Side-chain replacements in a minibinder against CutA1

The target is the CutA1 divalent ion tolerance protein of Methanococcus voltae.

Target sequence: MILIYSTFPSLNSAKSISELLLEKKLIFCANFWEHNSLYLGKTSDTLDYNEKILKNMDDGNSQIITSYEVGVVYKTSSKNWNELCNLFSEIHPYSTPILLKINVEELNSEFKEHLSNYGFK

Starting binder sequence: NKLLREFREAVRIAIKAREAAKKKRDASEDGEKAYQEMLEIGEIIIRSFVRNAGMTKEQGDQLVDALYSGYSAEELLALAQ

The predicted pose of the binder on its target:
Amino acid sequence: MILIYSTFPSLNSAKSISELLLEKKLIFCANFWEHNSLYLGKTSDTLDYNEKILKNMDDGNSQIITSYEVGVVYKTSSKNWNELCNLFSEIHPYSTPILLKINVEELNSEFKEHLSNYGFK
Amino acid sequence: NKLLREFREAVRIAIKAREAAKKKRDASEDGEKAYQEMLEIGEIIIRSFVRNAGMTKEQGDQLVDALYSGYSAEELLALAQ
């Protein structure tokens, strides 16, 4: 099994996309939570969704962006990775979303059996 | 205002899926199947929002029909109000 991490601009977008992925059986579950983020941006970038400029950097080209976001972790099978990447490139609300693949080295046997009952490994 | 902002996000995603569907239809011999699959994605997004917002099924049906008819983002937003 793998975990996939991504972020969304709202609870509704995270929930709606998670429901879609569950309906298509591309994920077994989604866990999500609200949080604030700080990250790098360029002064030439257009701000979107909940983004605000926290500060401009001394190099004149960079800034620190603050934003409200929703983080999501999906539990799924490694075989679904390419399809999820392709789908997210088409529908994810962000222009450049993060998608992190995290390999699960080991999990408890009871949950492993539970996943296999739903066709996930 | 929160509800309206979240609806705009749902519409943006559904429109994005519709535009991707048009590209897939144009790009391959299996394009019609791929097109229909991507349209269903837009429908699922809209219906999820309708359910979460407490809107009626009839409002959802209207929004989905408008999405399939090629309504712009602003036209879809106007229908929901």

Nothing here is measured in the laboratory; structures and outcomes alike are computed predictions.

Candidate 1 applies I45V+S48Q to the starting binder, which serves as the first reference. In the binder's second helix, I45 lies against target S16 and I17, and S48 hydrogen-bonds to target S16 and E19. The candidate ranks lower. The model cannot place it reliably, so lost packing at one position cannot be told from crowding at the other.

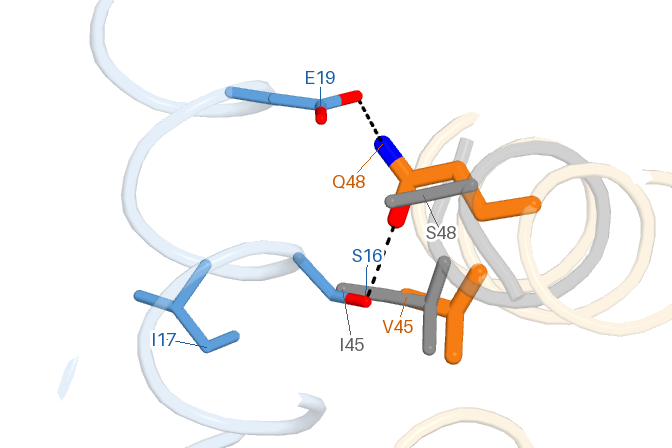
Binder I45V+S48Q beside target S16, I17 and E19, with old side chains gray, new ones orange and target residues blue. Each close-up shows one of several predicted models, with close polar atoms joined by dashes; only those that persist from model to model count as bonds in the text.

Candidate 2 is E6L+K57E. E6, in the first helix, rests on target N12, while K57, in the third, has no lasting target contact. Predicted affinity is about the same. With the binding geometry uncertain, the reference is kept.

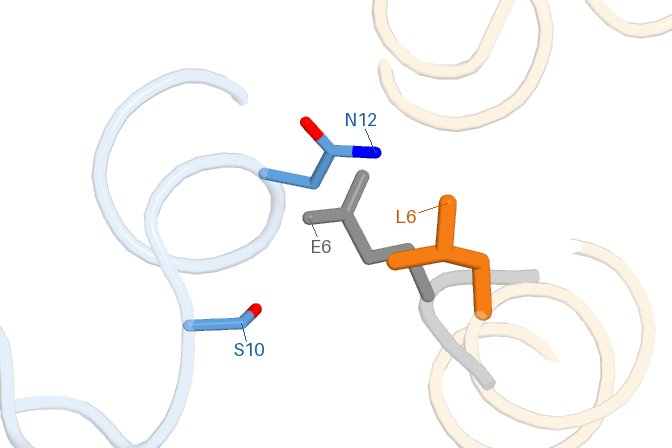
Binder E6L with target S10 and N12.

Candidate 3, R5Y+R12Q, changes the first helix, where R5 grazes target N50 and R12 forms a salt bridge with target D48 and leans on Y49. It ranks about level with the reference. No dependable complex emerges, but the tie suggests that the salt bridge may be dispensable.

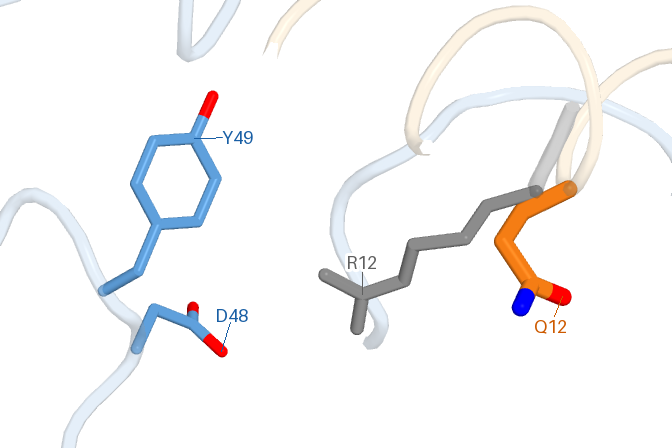
Binder R12Q with target D48 and Y49.

Candidate 4, E9Q+R12W, replaces the same arginine along with E9, which contacts target P9 and Y49 and hydrogen-bonds to S10. It is predicted to bind worse. Either the lost charge at position 9 or the bulky tryptophan could be responsible, and the structure is too uncertain to decide.

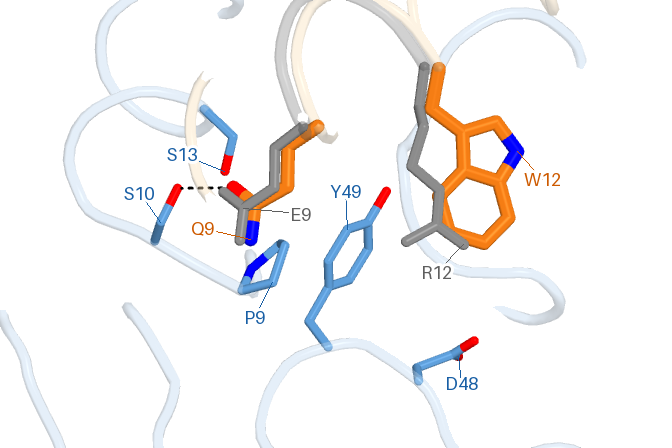
Binder E9Q+R12W with target P9, S10, S13, D48 and Y49.

Candidate 5 is R12K+M38A, altering the partner of target D48 and a second-helix methionine that lies against target E90. Predicted affinity is lower, and the placement is unreliable. Since lysine retains the positive charge, lost methionine packing is a plausible cause, though not an isolated one.

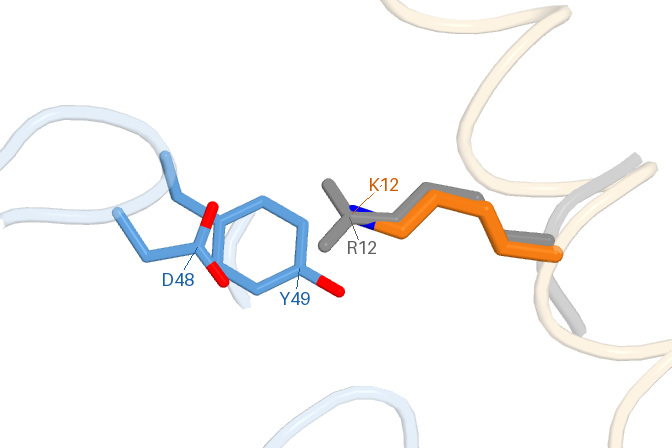
Binder R12K with target D48 and Y49.

Candidate 6, E6D, shortens the side chain resting on target N12. Its rank is essentially unchanged, and it is not adopted. The aspartate only brushes target S10 and N12, while binder E9 gains a hydrogen bond to target S13 and binder I45 leaves target S16. Position 6 appears to contribute little.

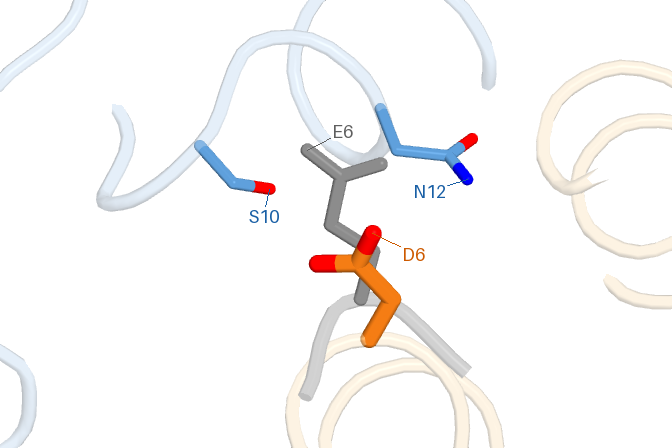
Binder E6D with target S10 and N12.

Candidate 7 is K16L+R51G. K16, in the first helix, contacts target E90 and I91 and hydrogen-bonds to the backbone of H92 and Y94; R51, in the second, pairs with target E19. The candidate is less likely to bind, by the model. No trustworthy structure results, but neither new side chain can form these polar bonds, and glycine may also loosen the helix.

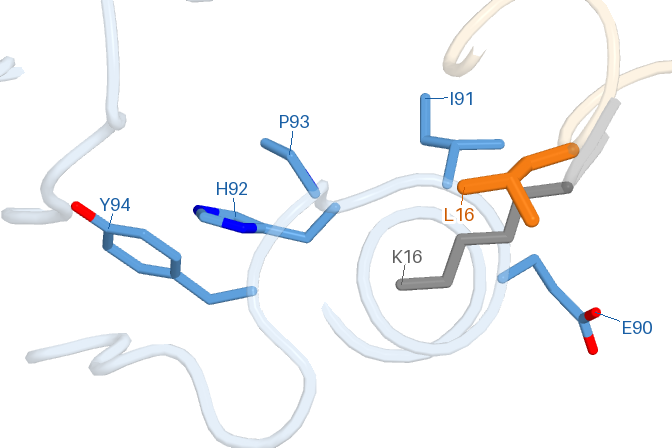
Binder K16L with target E90, I91, H92, P93 and Y94.

Candidate 8, A53G, changes a loop residue just after the second helix that has no stable contact with the target. It ranks far higher and becomes the reference. The glycine barely reaches target N12, but binder E6 now hydrogen-bonds to N12, and binder E9 bonds to target S13 and meets P93. Binder K16 and I41 leave target I91, and I41 also leaves target K24. Glycine permits backbone angles that are unfavorable for alanine, so it may let the binder settle differently; its own contact hardly explains the gain.

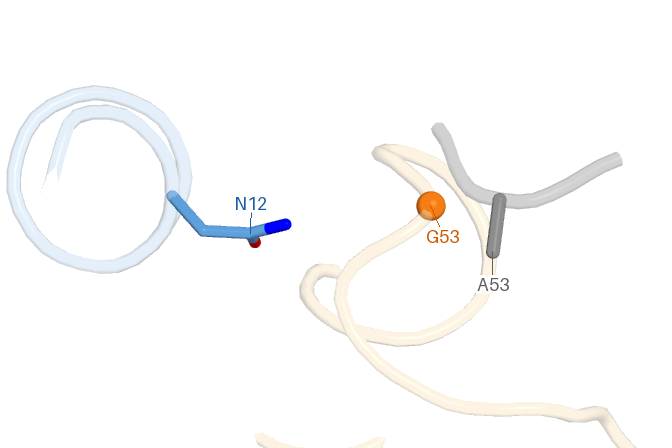
Binder A53G with target N12.

Candidate 9 is A17V+Y68K. A17, in the first helix, just reaches target E90, and Y68, in the third, makes no regular contact. Predicted affinity is higher, and both replacements are carried forward. Valine lightly touches target E90 and I91, the lysine stays clear of the target, and binder I41 loses target L87. These small shifts do not explain the result or single out either replacement.

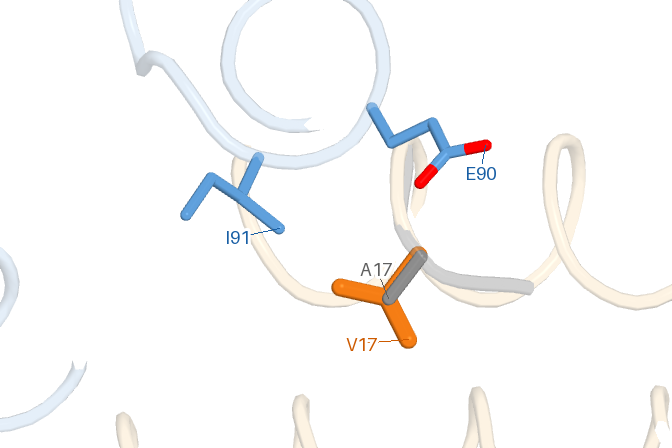
Binder A17V with target E90 and I91.

Candidate 10, I44Y+S48A, returns to the second helix, where I44 lies on target L20 and S48 contacts target S16 and hydrogen-bonds to E19. It is predicted to bind better and becomes the reference. The tyrosine spreads across target E19, L20 and E23 and hydrogen-bonds to the E19 backbone. The alanine sits against target S16, bonding to it through its own backbone, and binder E6 gains target S10. A broad ring beside a small, helix-favoring residue probably fits this surface more closely, although the two effects are not separated.

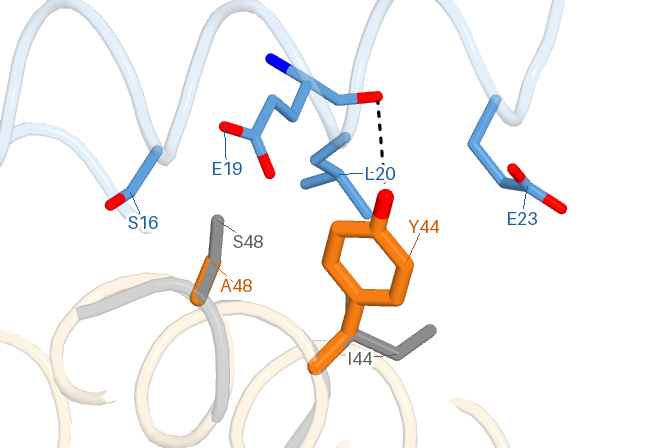
Binder I44Y+S48A with target S16, E19, L20 and E23.

Candidate 11, A20R, enlarges a first-helix alanine that rests against target E90. It ranks worse. This is despite a new salt bridge to E90, a hydrogen bond to target N86 and restored contact between binder I41 and target K24. The contacts do not account for the loss; perhaps confining and desolvating a long charged side chain costs more than its bonds return.

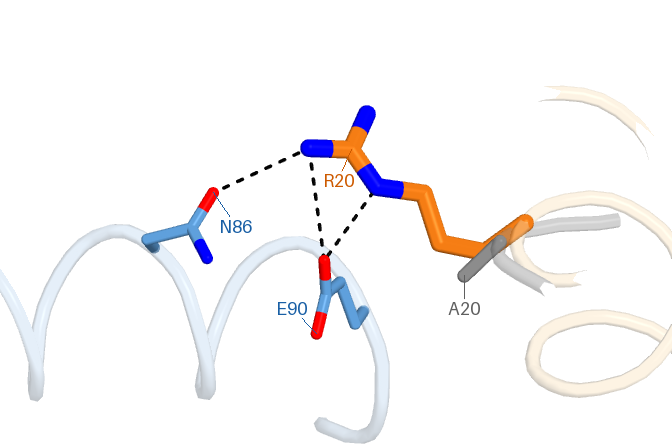
Binder A20R with target N86 and E90.

Candidate 12 is Y44L+A48D, replacing the ring across target E19, L20 and E23 and the alanine against target S16. Predicted affinity is far lower. Leucine retains only L20, and the aspartate brings negative charge close to E19 and E23. Binder I41 also loses target L20, and binder F49 its backbone bond to target N12. Repulsion and reduced coverage may both contribute.

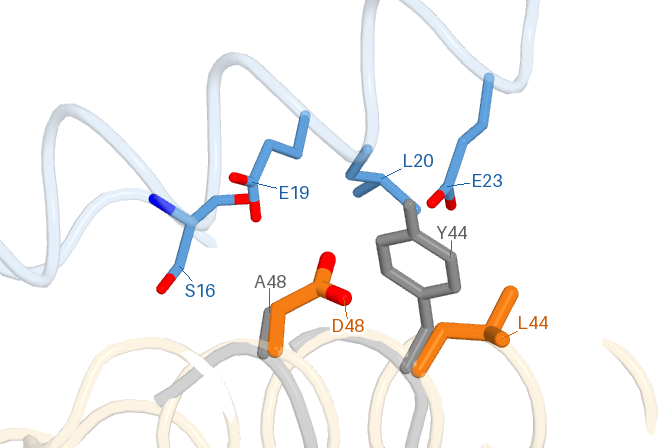
Binder Y44L+A48D with target S16, E19, L20 and E23.

Candidate 13 is E6M+K24E. Here binder E6 contacts target S10 and hydrogen-bonds to N12, while binder K24, in the first helix, forms a salt bridge with target E90. The candidate ranks lower. Methionine only skims N12, binder F49 loses its bond to that residue, and the new glutamate faces the like charge of E90. Given the earlier tolerance at position 6, the charge reversal is the likelier cause.

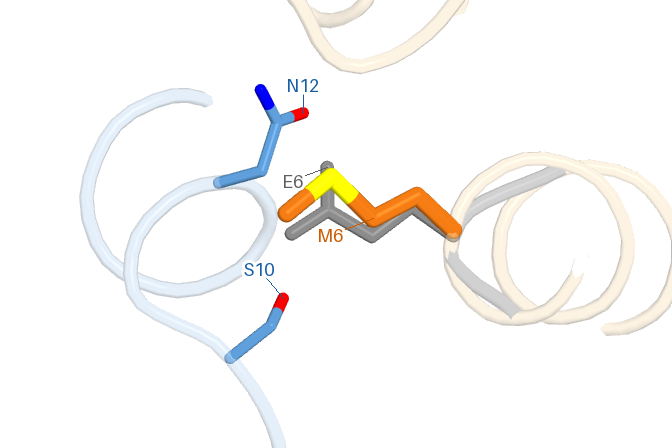
Binder E6M with target S10 and N12.

Candidate 14, I41Y+N52W, alters the second helix. I41 lies on target L20, while N52 contacts target K15, hydrogen-bonds to S16 and E19, and bonds through its backbone to N12. The model rates it less likely to bind. Tyrosine adds target K24 and L87, but tryptophan keeps only K15 and E19, and binder A48 loses its backbone bond to target S16. The added bulk may disturb a close polar fit.

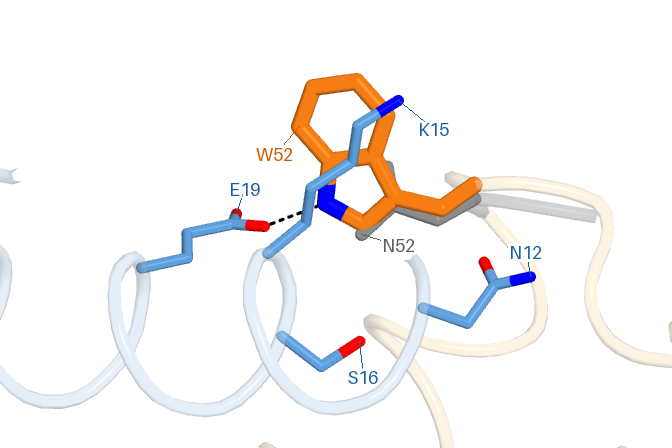
Binder N52W with target N12, K15, S16 and E19.

Candidate 15, A20Q+N52R, replaces the same asparagine and the alanine beside target E90. It is predicted to bind far worse. Glutamine still contacts E90, and arginine touches target K15 and pairs with E19, but the bonds from position 52 to target N12 and S16 are gone. Binder K16 also leaves target H92, and binder I41 trades target L20 for K24. Both positions seem to prefer compact residues, though their shares of the loss are unknown.

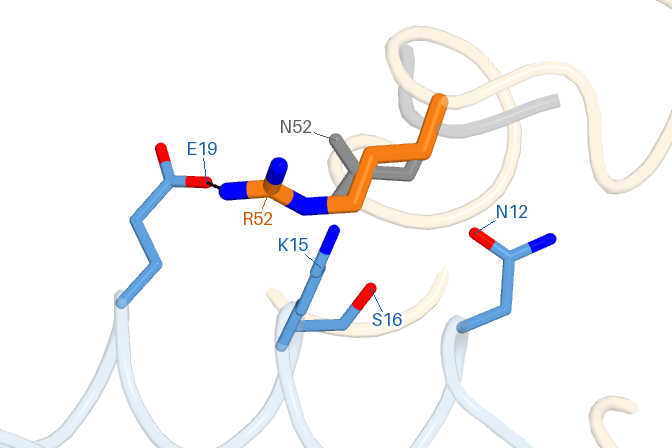
Binder N52R with target N12, K15, S16 and E19.

Candidate 16, K16E, reverses the charge of the lysine that lies against target E90 and H92 and bonds to the backbone of H92 and Y94. Predicted affinity is much lower. The glutamate scarcely touches E90 and makes neither bond. Lysine can donate hydrogen bonds to backbone carbonyls whereas a carboxylate cannot, which probably explains the loss and agrees with the result for the candidate containing K16L.

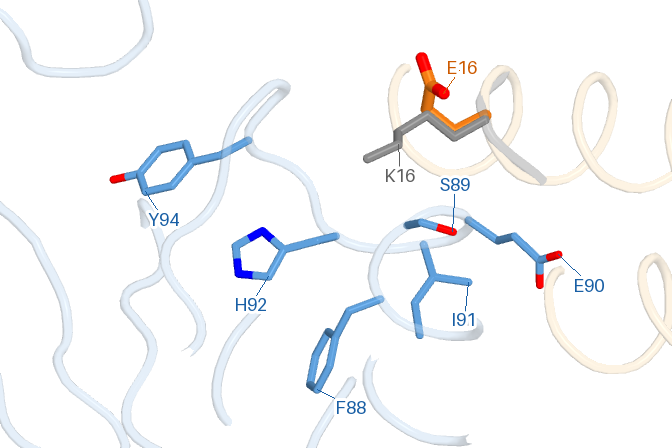
Binder K16E with target F88, S89, E90, I91, H92 and Y94.

Candidate 17, R12S, shortens the residue that pairs with target D48 and leans on Y49. It ranks about the same, and the reference stands. Serine forms no salt bridge and barely meets Y49, and binder E6 loses target S10. As with R12Q, the ion pair appears to add little, perhaps because water competes for both charges.

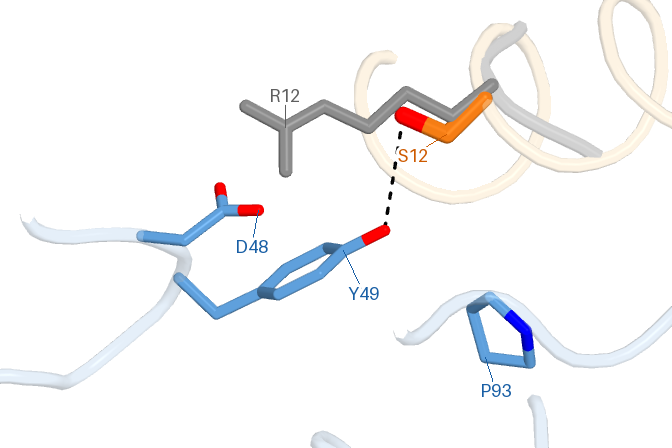
Binder R12S with target D48, Y49 and P93.

Candidate 18 is A20V+F49V. A20 rests on target E90, while F49, in the second helix, covers target N12, S13 and S16 and bonds through its backbone to N12 and S16. The candidate ranks worse. V20 still contacts E90, but V49 retains only the bond to S16. Binder V17 and I41 gain packing, whereas binder E6, E9 and K16 each lose some. Removal of the ring is a plausible cause, but enlarging position 20 may also count.

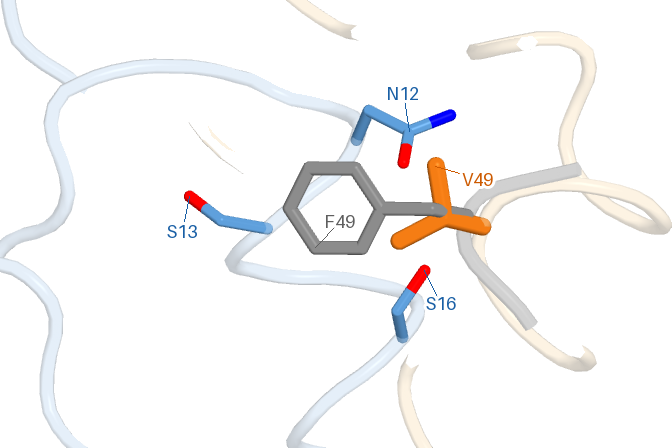
Binder F49V with target N12, S13 and S16.

Candidate 19 is V17K+Y44R, replacing the valine near target E90 and I91 and the tyrosine across target E19, L20 and E23. It is far less likely to bind, by the model. No reliable arrangement is found, so the cause is open, but long charged side chains may sit poorly beside the nonpolar I91 and L20 despite the nearby acids.

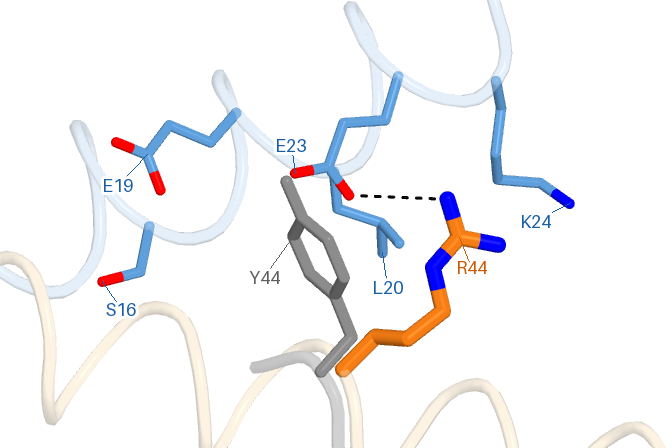
Binder Y44R with target S16, E19, L20, E23 and K24.

The best design is candidate 10, which carries A17V+I44Y+S48A+A53G+Y68K. It ranks far higher than the starting binder, and its interface is predicted with confidence.

Final binder sequence: NKLLREFREAVRIAIKVREAAKKKRDASEDGEKAYQEMLEIGEYIIRAFVRNGGMTKEQGDQLVDALKSGYSAEELLALAQ

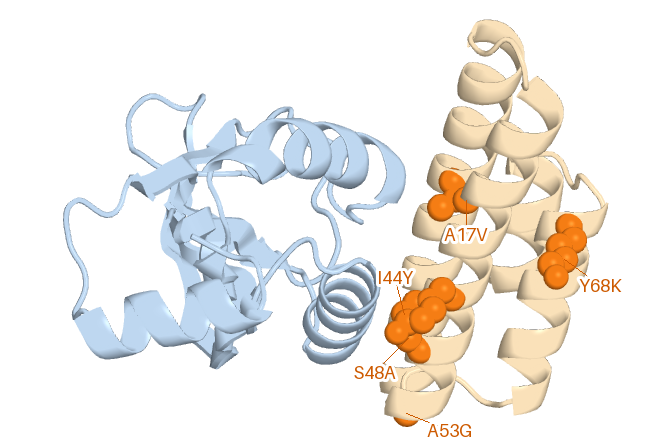
The final complex, with the target pale blue, the binder pale orange and the side chains that differ from the start as orange spheres.

Against this target, the predictions favor a binder that engages two main surfaces. At target E90 to Y94, they favor lysine at binder position 16 to bond with the backbone, and a small alanine at 20. With less certainty, they favor valine at 17, a positive charge at 24 and methionine at 38. Along target N12 to E23, they favor tyrosine at binder position 44, alanine at 48, phenylalanine at 49 and asparagine at 52, followed by glycine in the loop at 53. Binder I41 and I45 cover target L20, R51 pairs with target E19, and E9 bonds to target S10 and S13. Apart from the glycine, these preferences rest on paired replacements.

Binder positions 6 and 12 appear comparatively tolerant. The predictions disfavor acidic side chains facing target E90 or the E19 and E23 pair, larger residues at binder positions 20, 48 and 52, and loss of the rings at 44 and 49. They give no reason to add a salt bridge at the expense of a close fit.